# A minibinder for a helical patch on an LGFP repeat-containing protein

The binder covered a largely helical surface of an LGFP repeat-containing protein, where a strip of aromatic and aliphatic side chains was bordered by arginines. The 86-residue minibinder met this strip with its first and third helices. All structures and binding outcomes here were computed predictions, with no experiments behind them.

Target sequence: MNPTAVDADRPVRTVTWDDFRRALRFGTTGGIVEAIPAMTAKRAEHPEVGEPVGPAAEFPGGRYAREFERGTIIWTADAGAVCLHGMVRDIWVLLGGRSGRLGLPLGDVATDEASGGAEAVFEGGRVAWSAPGGPVVTFA

Starting binder: SNMTLKELANFINEQKDKILDVLEKLSDEKSKDELIDIAKDAFKDLKKKVGDKAKKVPDMTDDLFDAIMNFLDKSFDLFKDFILSQ

In silico complex, binder last:
């Protein structure tokens, strides 16, 4: 049976008290106690991102994000804390950020000091940047 | 006396569950607005208690403290949304 709400007499299914208790658990596996220290340490590696715009916040799947003036730090259990900065971050944001086709970063931005280039791998592809070549986006 | 992060997390969950148990029992007697007012005070008190206990955690950083306080603030907001959706 399709649960779509075409039957005006049937109430919309509501969240139960037990559902709410479960959703409101603090400190689950991969929770705030693991994520926040890792994100703090990652930010210390990248002072160029500037000050936080706000506190780290959870998003679905036990994952965390924190916005900075010039960067974004994402924590997941699989990748740990990852800092997106520079042109790679800007391209990622332009393409929809974590809600876009690229999805979440899988690892740190790799930089090449000699060329000034940068790249990162995402769930949905990769982004590379260099001054001579400009941006290159490859979707998976 | 010192407190571990795990002990703090357990305290938060235990107190939160006690608050929700009381509010669920009161839901047979109280209007939504009354429940929300009672919950507002209960979550405010919890936030104060957690803040005081967090000071006893040796590894507590400002970032971690802020994230915990944000979780508690959002907990009341989510409760309000939950009750209004009933």
């Amino acid at each position: 049976m399709n649960p779509t709400a075409v039957d005006a007499d049937r109430p919309v299914r509501t969240v139960t008290w037990d559902d709410f208790r479960r959703a409101l658990r603090f400190g689950t596996t991969g929770g705030i106690v693991e994520a926040i220290p890792a994100m703090t340490a990652k930010r210390a590696e990248h002072p160029e991102v500037g000050e936080p715009v706000g506190p780290a916040a959870e998003f679905p799947g036990g994952r965390y994000a924190r916005e900075f003036e010039r960067g974004t730090i994402i924590w997941t259990a699989d990748a740990g804390a990852v800092c997106l900065h520079g042109m790679v971050r800007d391209i990622w944001v332009l393409l929809g950020g974590r809600s876009g086709r690229l999805g979440l970063p899988l690892g740190d931005v790799a930089t090449d000091e000699a060329s000034g280039g940068a790249e990162a791998v995402f769930e949905g592809g990769r982004v590379a940047w260099s001054a001579p070549g400009g941006p290159v986006v490859t979707f998976a | 006396s010192n407190m571990t992060l795990k002990e703090l997390a357990n305290f938060i969950n235990e107190q939160k569950d006690k608050i929700l148990d009381v509010l669920e029992k009161l839901s047979d007697e109280k209007s939504k607005d009354e429940l929300i007012d009672i919950a507002k005070d209960a979550f405010k008190d919890l936030k104060k208690k957690v803040g005081d206990k967090a000071k006893k955690v040796p590894d507590m950083t400002d970032d971690l403290f802020d994230a915990i306080m944000n979780f508690l603030d959002k907990s009341f907001d989510l409760f309000k949304d939950f009750i209004l959706s009933q």

The target's strip ran from Trp17 and Phe20, through Leu24 and Phe26, to Ile32, Val33 and Ile36. Its Arg21, Arg25 and Arg66 paired with acidic binder residues. Each round was built on and compared with the parent, meaning the best design up to that point.

## Leucine 20 to phenylalanine, alanine 67 to valine

Swapping leucine 20 to phenylalanine and alanine 67 to valine was expected to hurt binding. In helix 1, Leu20 had rested against target Phe20 and Arg21, while Ala67 in helix 3 had met target Ile36. The variant could not be placed reliably on the target and was dropped. Either larger side chain may have crowded the interface.

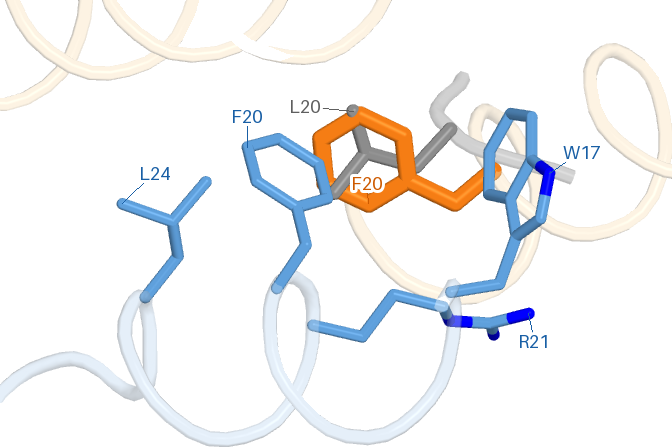
Leucine 20 to phenylalanine, with the old side chain in gray, the new one in orange and target Trp17, Phe20, Arg21 and Leu24 in blue. Each close-up shows one of several predicted models, with close polar atoms joined by dashes; the text goes by what most predictions agree on, which may be fewer bonds.

## Serine 27 to glutamate, phenylalanine 71 to asparagine

With serine 27 changed to glutamate and phenylalanine 71 to asparagine, predicted affinity increased. Ser27 in helix 1 had only grazed target Trp17, whereas the longer glutamate lay against it and formed a hydrogen bond. In helix 3, Asn71 kept the contact with target Phe26 but gave up Arg25. Binder Leu20 also gained contact with target Trp17 and Leu24. Neither swap could be credited alone, and both were carried forward.

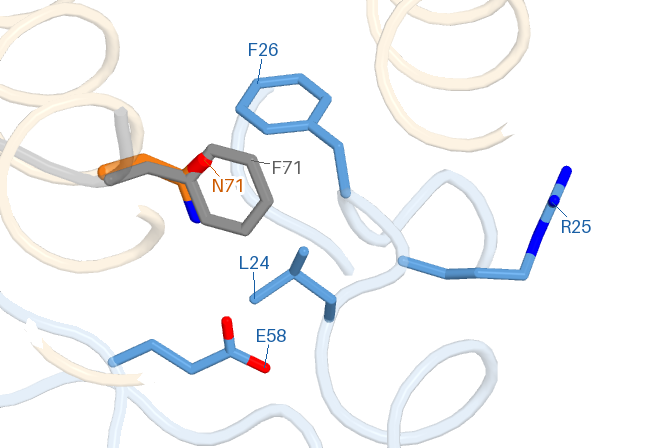
Phenylalanine 71 to asparagine, beside target Leu24, Arg25, Phe26 and Glu58.

## Glutamate 24 to isoleucine, aspartate 63 to serine

Changing glutamate 24 to isoleucine and aspartate 63 to serine gave a design predicted to bind far more weakly. Glu24 in helix 1 had touched target Trp17 and formed a salt bridge with Arg21. Asp63 in helix 3 had paired with target Arg66 and hydrogen-bonded to Thr40. No dependable binding arrangement emerged, plausibly because charge pairs vanished at both ends of the site. The parent stayed.

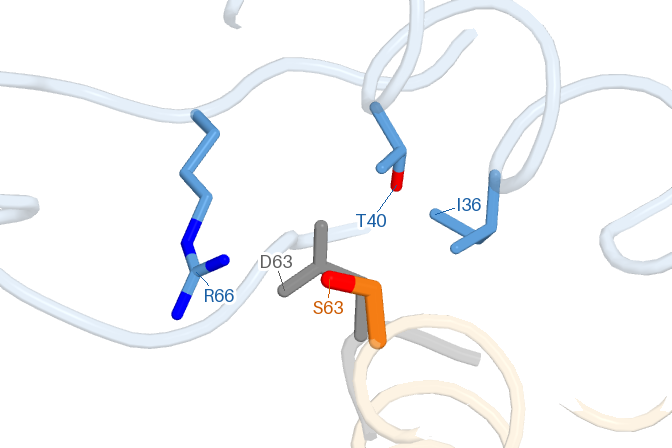
Aspartate 63 to serine, near target Ile36, Thr40 and Arg66.

## Asparagine 13 to tyrosine, alanine 67 to valine

After swaps of asparagine 13 to tyrosine and alanine 67 to valine, predicted affinity decreased sharply. Asn13 in helix 1 had sat against target Arg25 and Phe26, hydrogen-bonding to the latter's backbone. Ala67 had nestled against target Ile32 and Ile36. The binder's position became uncertain, so the missing amide and the added bulk remained only possible causes. Neither swap was kept.

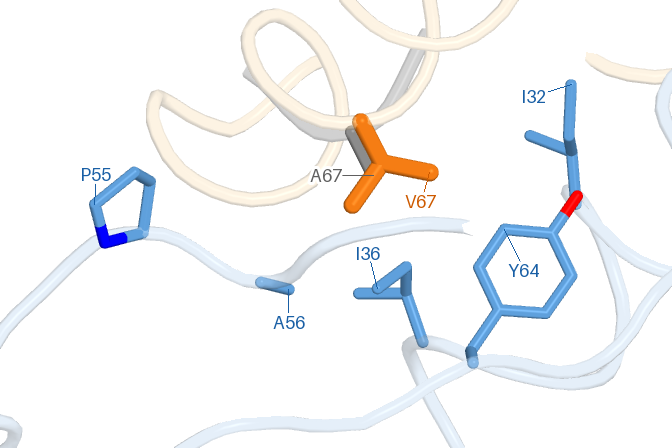
Alanine 67 to valine, among target Ile32, Ile36, Pro55, Ala56 and Tyr64.

## Asparagine 10 to methionine

Swapping asparagine 10 to methionine left predicted affinity about the same. Neither side chain made lasting contact with the target from this helix 1 position, so the extra hydrophobic surface probably had nothing to bury against. The parent kept Asn10.

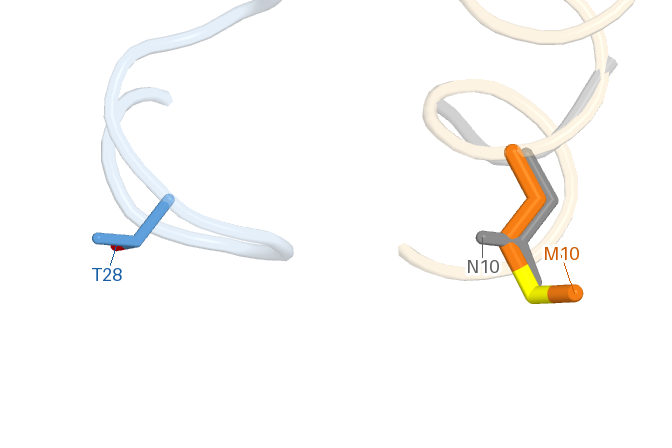
Asparagine 10 to methionine, with target Thr28.

## Asparagine 13 to leucine, alanine 67 to valine

The combination of asparagine 13 to leucine and alanine 67 to valine was expected to hurt binding badly. It yielded no trustworthy complex and was discarded. Leucine resembles asparagine in size, but its side chain could not hydrogen-bond to the backbone of target Phe26. Branched valine may also have fitted poorly against target Ile32 and Ile36, although its effect was not isolated.

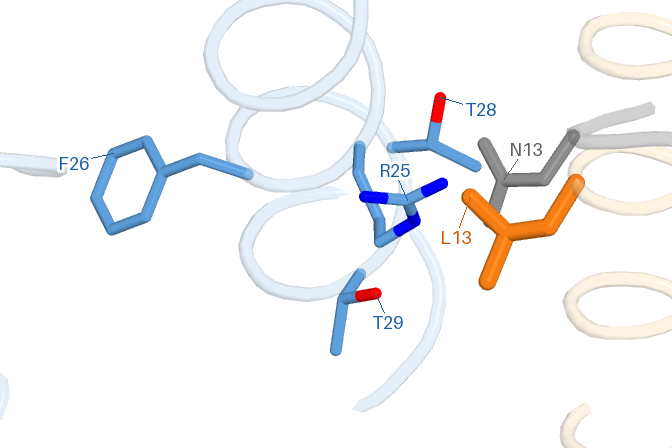
Asparagine 13 to leucine, beside target Arg25, Phe26, Thr28 and Thr29.

## Asparagine 13 to leucine, lysine 16 to glutamate

With asparagine 13 swapped to leucine and lysine 16 to glutamate, the design was predicted to bind much more weakly. These helix 1 neighbors had hydrogen-bonded to the target backbone at Phe26 and Leu24, respectively, and Lys16 had also leaned on Leu24. Neither replacement normally donates a side-chain hydrogen bond, which may explain why the binder found no convincing placement. The parent was retained.

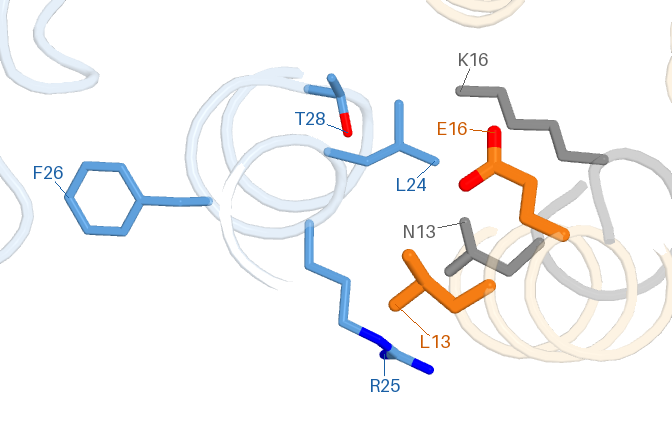
Asparagine 13 to leucine and lysine 16 to glutamate, along target Leu24, Arg25, Phe26 and Thr28.

## Asparagine 70 to serine, serine 75 to aspartate

This round changed asparagine 70 to serine and serine 75 to aspartate, and predicted affinity decreased. In helix 3, the shorter Ser70 lost hold of target Pro55, while Asp75 touched target Leu24 as serine had. The lost contact, or the cost of putting a charge against leucine, could have been responsible. Both swaps were dropped.

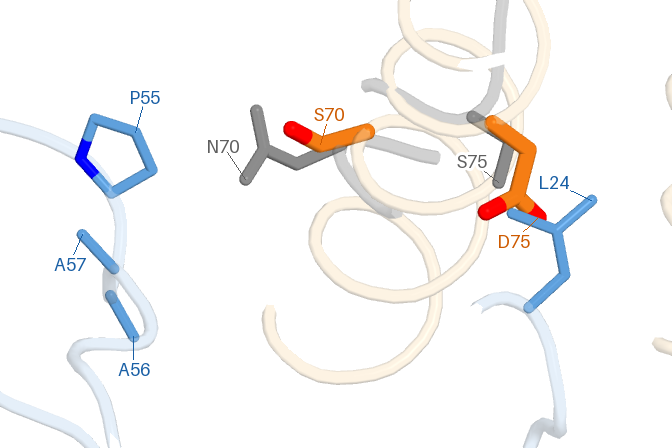
Serine 75 to aspartate and asparagine 70 to serine, with target Leu24, Pro55, Ala56 and Ala57.

## Leucine 5 to glutamate

Swapping leucine 5 to glutamate was expected to help binding. Both side chains met target Val33 from the start of helix 1, so the contacts did not explain the gain. A charged tip may simply have suited the edge of the interface. Glu5 joined the parent.

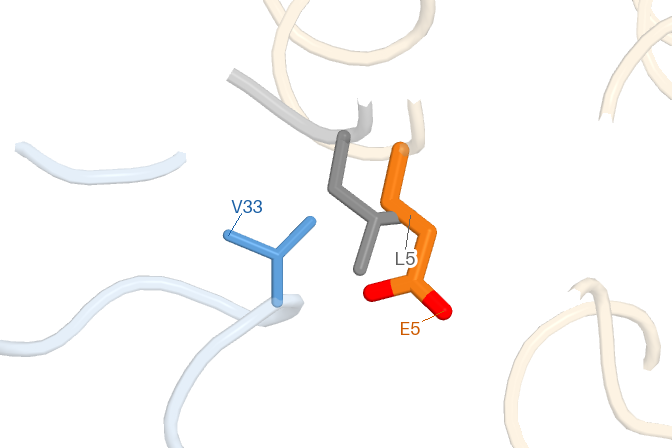
Leucine 5 to glutamate, next to target Val33.

## Lysine 16 to isoleucine

On changing lysine 16 to isoleucine, the design was predicted to bind more weakly. Lysine had both lain against target Leu24 and bonded to its backbone, but the shorter, nonpolar isoleucine hardly reached it. Binder Ala9 and Ile12 lost contact with target Phe26, and Asn13 lost its backbone hydrogen bond there. A new bond from Asn13 to target Thr28 and contact between Leu64 and target Val33 apparently did not compensate. Lys16 stayed.

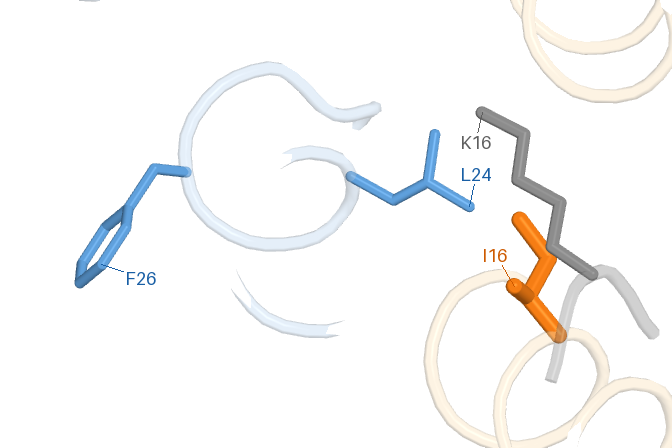
Lysine 16 to isoleucine, near target Leu24 and Phe26.

## Alanine 9 to isoleucine, phenylalanine 82 to tryptophan

After swaps of alanine 9 to isoleucine and phenylalanine 82 to tryptophan, the design was predicted to bind more tightly. In helix 1, Ile9 kept alanine's contact with target Phe26 and reached Ile32 as well. In helix 3, Trp82 covered target Val15, Thr16, Trp17 and Phe20 as phenylalanine had, adding a hydrogen bond to the Val15 backbone.

Elsewhere in the binder, Gln86 lost its own bond to that backbone, Ala67 parted from target Ile32, and Lys6 gained contact with target Val33. Both swaps entered the parent, though this round could not separate their effects.

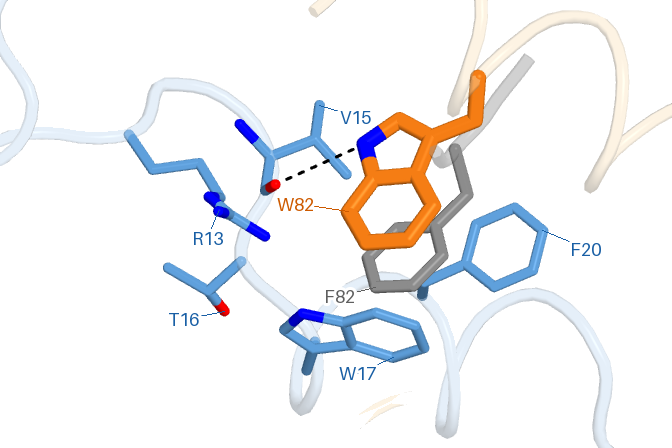
Phenylalanine 82 to tryptophan, with target Arg13, Val15, Thr16, Trp17 and Phe20.

## Leucine 23 to isoleucine

Changing leucine 23 to isoleucine was expected to make little difference to binding. Both isomers rested on target Trp17 from helix 1, suggesting that the ring tolerated either branching pattern. The parent kept Leu23.

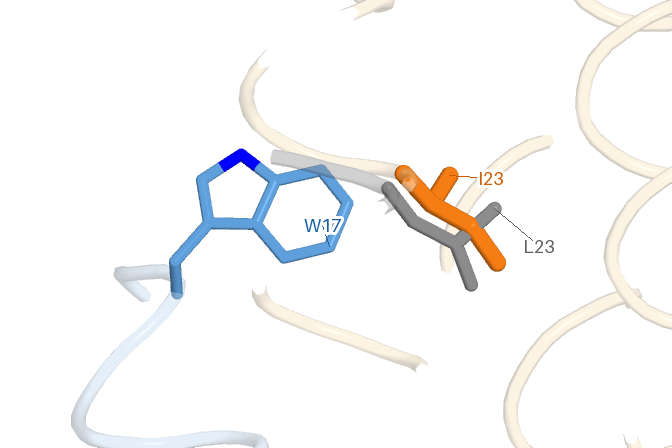
Leucine 23 to isoleucine, beside target Trp17.

## Lysine 6 to phenylalanine, glutamate 24 to lysine

With lysine 6 changed to phenylalanine and glutamate 24 to lysine, predicted affinity decreased greatly. Phe6 in helix 1 did not keep lysine's contact with target Val33. Lys24 still touched target Trp17, but the charge reversal removed the salt bridge to Arg21.

The binder shifted, and its Glu5, Ile9 and Ile12 came away from target Val33, Ile32 and Phe26, respectively. Binder Asp17 now paired with target Arg21, and Leu64 and Ala67 met target Phe26. The reversal was a plausible cause, though Phe6 may have contributed. Neither swap was kept.

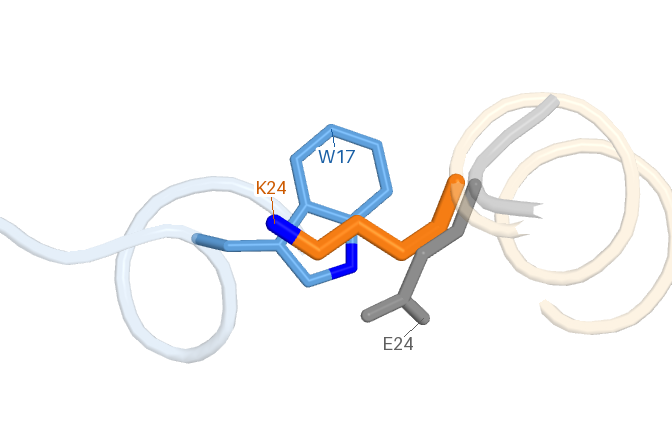
Glutamate 24 to lysine near target Trp17, with the old binder laid onto the new pose.

## Tryptophan 82 to phenylalanine

Returning tryptophan 82 to phenylalanine left predicted affinity essentially unchanged. The smaller ring covered the same target residues, and binder Gln86 took back the hydrogen bond to the backbone of target Val15. This suggested that Ile9 had supplied most of the gain when positions 9 and 82 changed together. Trp82 remained in the parent.

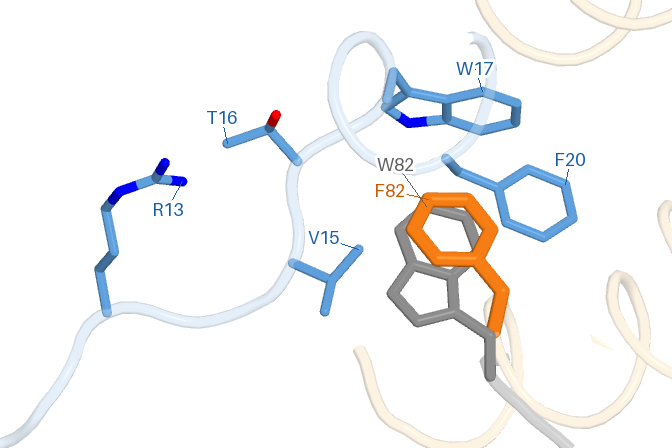
Tryptophan 82 to phenylalanine, with target Arg13, Val15, Thr16, Trp17 and Phe20.

## Aspartate 63 to glutamate, serine 75 to lysine

Swapping aspartate 63 to glutamate and serine 75 to lysine was expected to hurt binding. Despite its unchanged charge, Glu63 lost the hydrogen bond to target Thr40 and the salt bridge to Arg66, only brushing these residues and Ile36. Lys75 stayed against target Leu24 and paired with target Glu58. Binder Asn71 also bonded to Glu58, and Ala67 regained target Ile32. Aspartate's shorter reach may have mattered more than these additions, or position 75 may have disfavored charge. The parent stood.

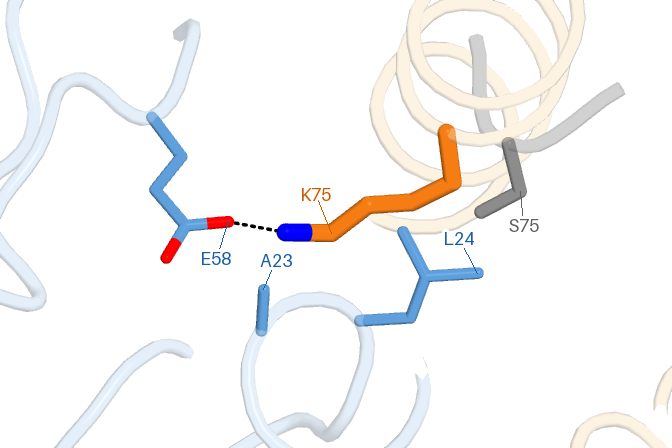
Serine 75 to lysine, near target Ala23, Leu24 and Glu58.

## Leucine 23 to glutamate

The swap of leucine 23 to glutamate gave a design predicted to bind far more weakly. Glu23 scarcely met target Trp17, where leucine had packed. Binder Glu24 lost both that ring and its salt bridge to target Arg21, while Glu27 lost its hydrogen bond to Trp17. Since isoleucine had been tolerated, position 23 appeared to need a hydrophobic side chain to seat this part of the helix. Leu23 was retained.

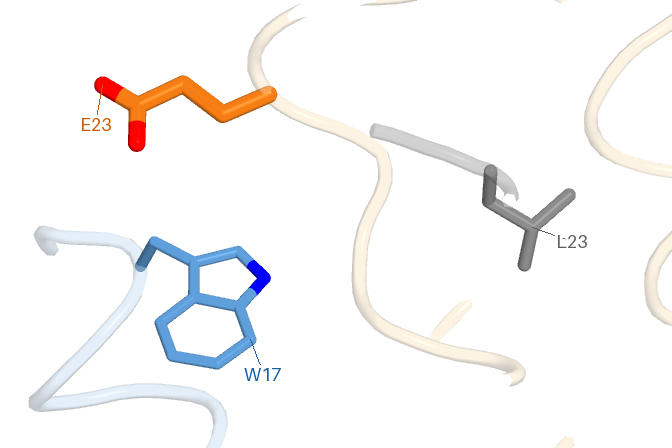
Leucine 23 to glutamate beside target Trp17, with the old binder laid onto the new pose.

## Leucine 64 to isoleucine, asparagine 71 to arginine

When leucine 64 went to isoleucine and asparagine 71 to arginine, predicted affinity decreased steeply. In helix 3, Ile64 kept target Ile36 but traded Ile32 for Pro37. Arg71 stayed on target Phe26, adding a hydrogen bond to the Arg25 backbone and a salt bridge with Glu58. Binder Ile68 gained target Phe26, while Lys6 lost target Val33.

The contacts did not readily explain so large a drop. Poorer packing at position 64 or the cost of partly burying arginine might have outweighed the new bonds. Both swaps were discarded.

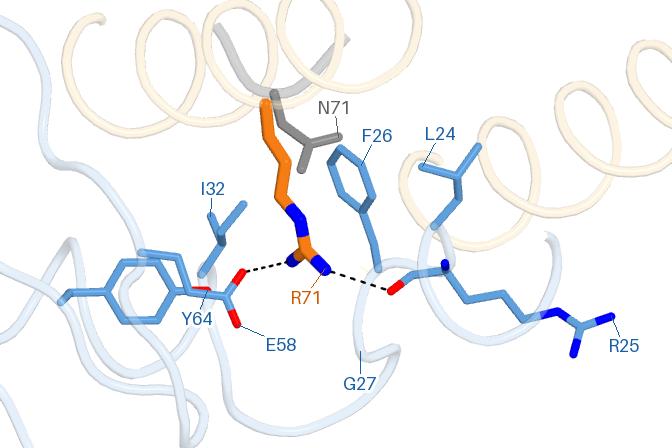
Asparagine 71 to arginine, among target residues including Arg25, Phe26, Ile32 and Glu58.

## The resulting design

The best design carried leucine 5 to glutamate, alanine 9 to isoleucine, serine 27 to glutamate, phenylalanine 71 to asparagine and phenylalanine 82 to tryptophan. It was predicted to bind far more tightly than the starting binder. In its confidently modelled interface, Glu27 also formed a salt bridge with target Arg13.

Final binder: SNMTEKELINFINEQKDKILDVLEKLEDEKSKDELIDIAKDAFKDLKKKVGDKAKKVPDMTDDLFDAIMNNLDKSFDLFKDWILSQ

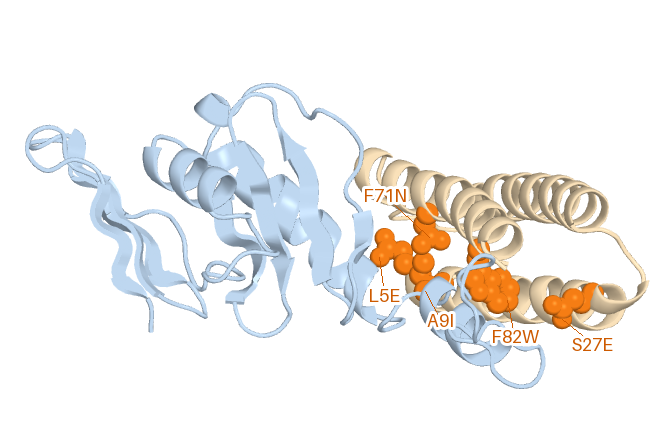
The whole final complex, with the target in pale blue, the binder in pale orange and side chains that differ from the start as orange spheres.

## What this target wants from a binder

The predictions favored hydrophobic cover along the strip. Around target Trp17 and Phe20, that meant binder Leu20, Leu78 and Phe79, leucine or isoleucine at 23, and phenylalanine or tryptophan at 82. Toward target Phe26, Ile32 and Ile36, it meant Ile9, Ile12, Leu64 and a small Ala67.

They also favored polar groups of suitable charge and reach. Binder Asn13 and Lys16 donated hydrogen bonds to the target backbone, while Asp17, Asp21, Glu24, Glu27 and Asp63 paired with the target's arginines. Glu5 was favored on its own, and Glu27 and Asn71 as a pair.

The clearest swaps to avoid were glutamate at binder position 23 and isoleucine at 16. On the less direct evidence of paired swaps, the predictions also disfavored replacing Asn13, Glu24 or Asp63, enlarging Ala67 to valine, or putting a charge at 75. Designs that gained a salt bridge to target Glu58 lost other contacts and had lower predicted affinity, so the predictions favored preserving the existing fit over reaching for that partner.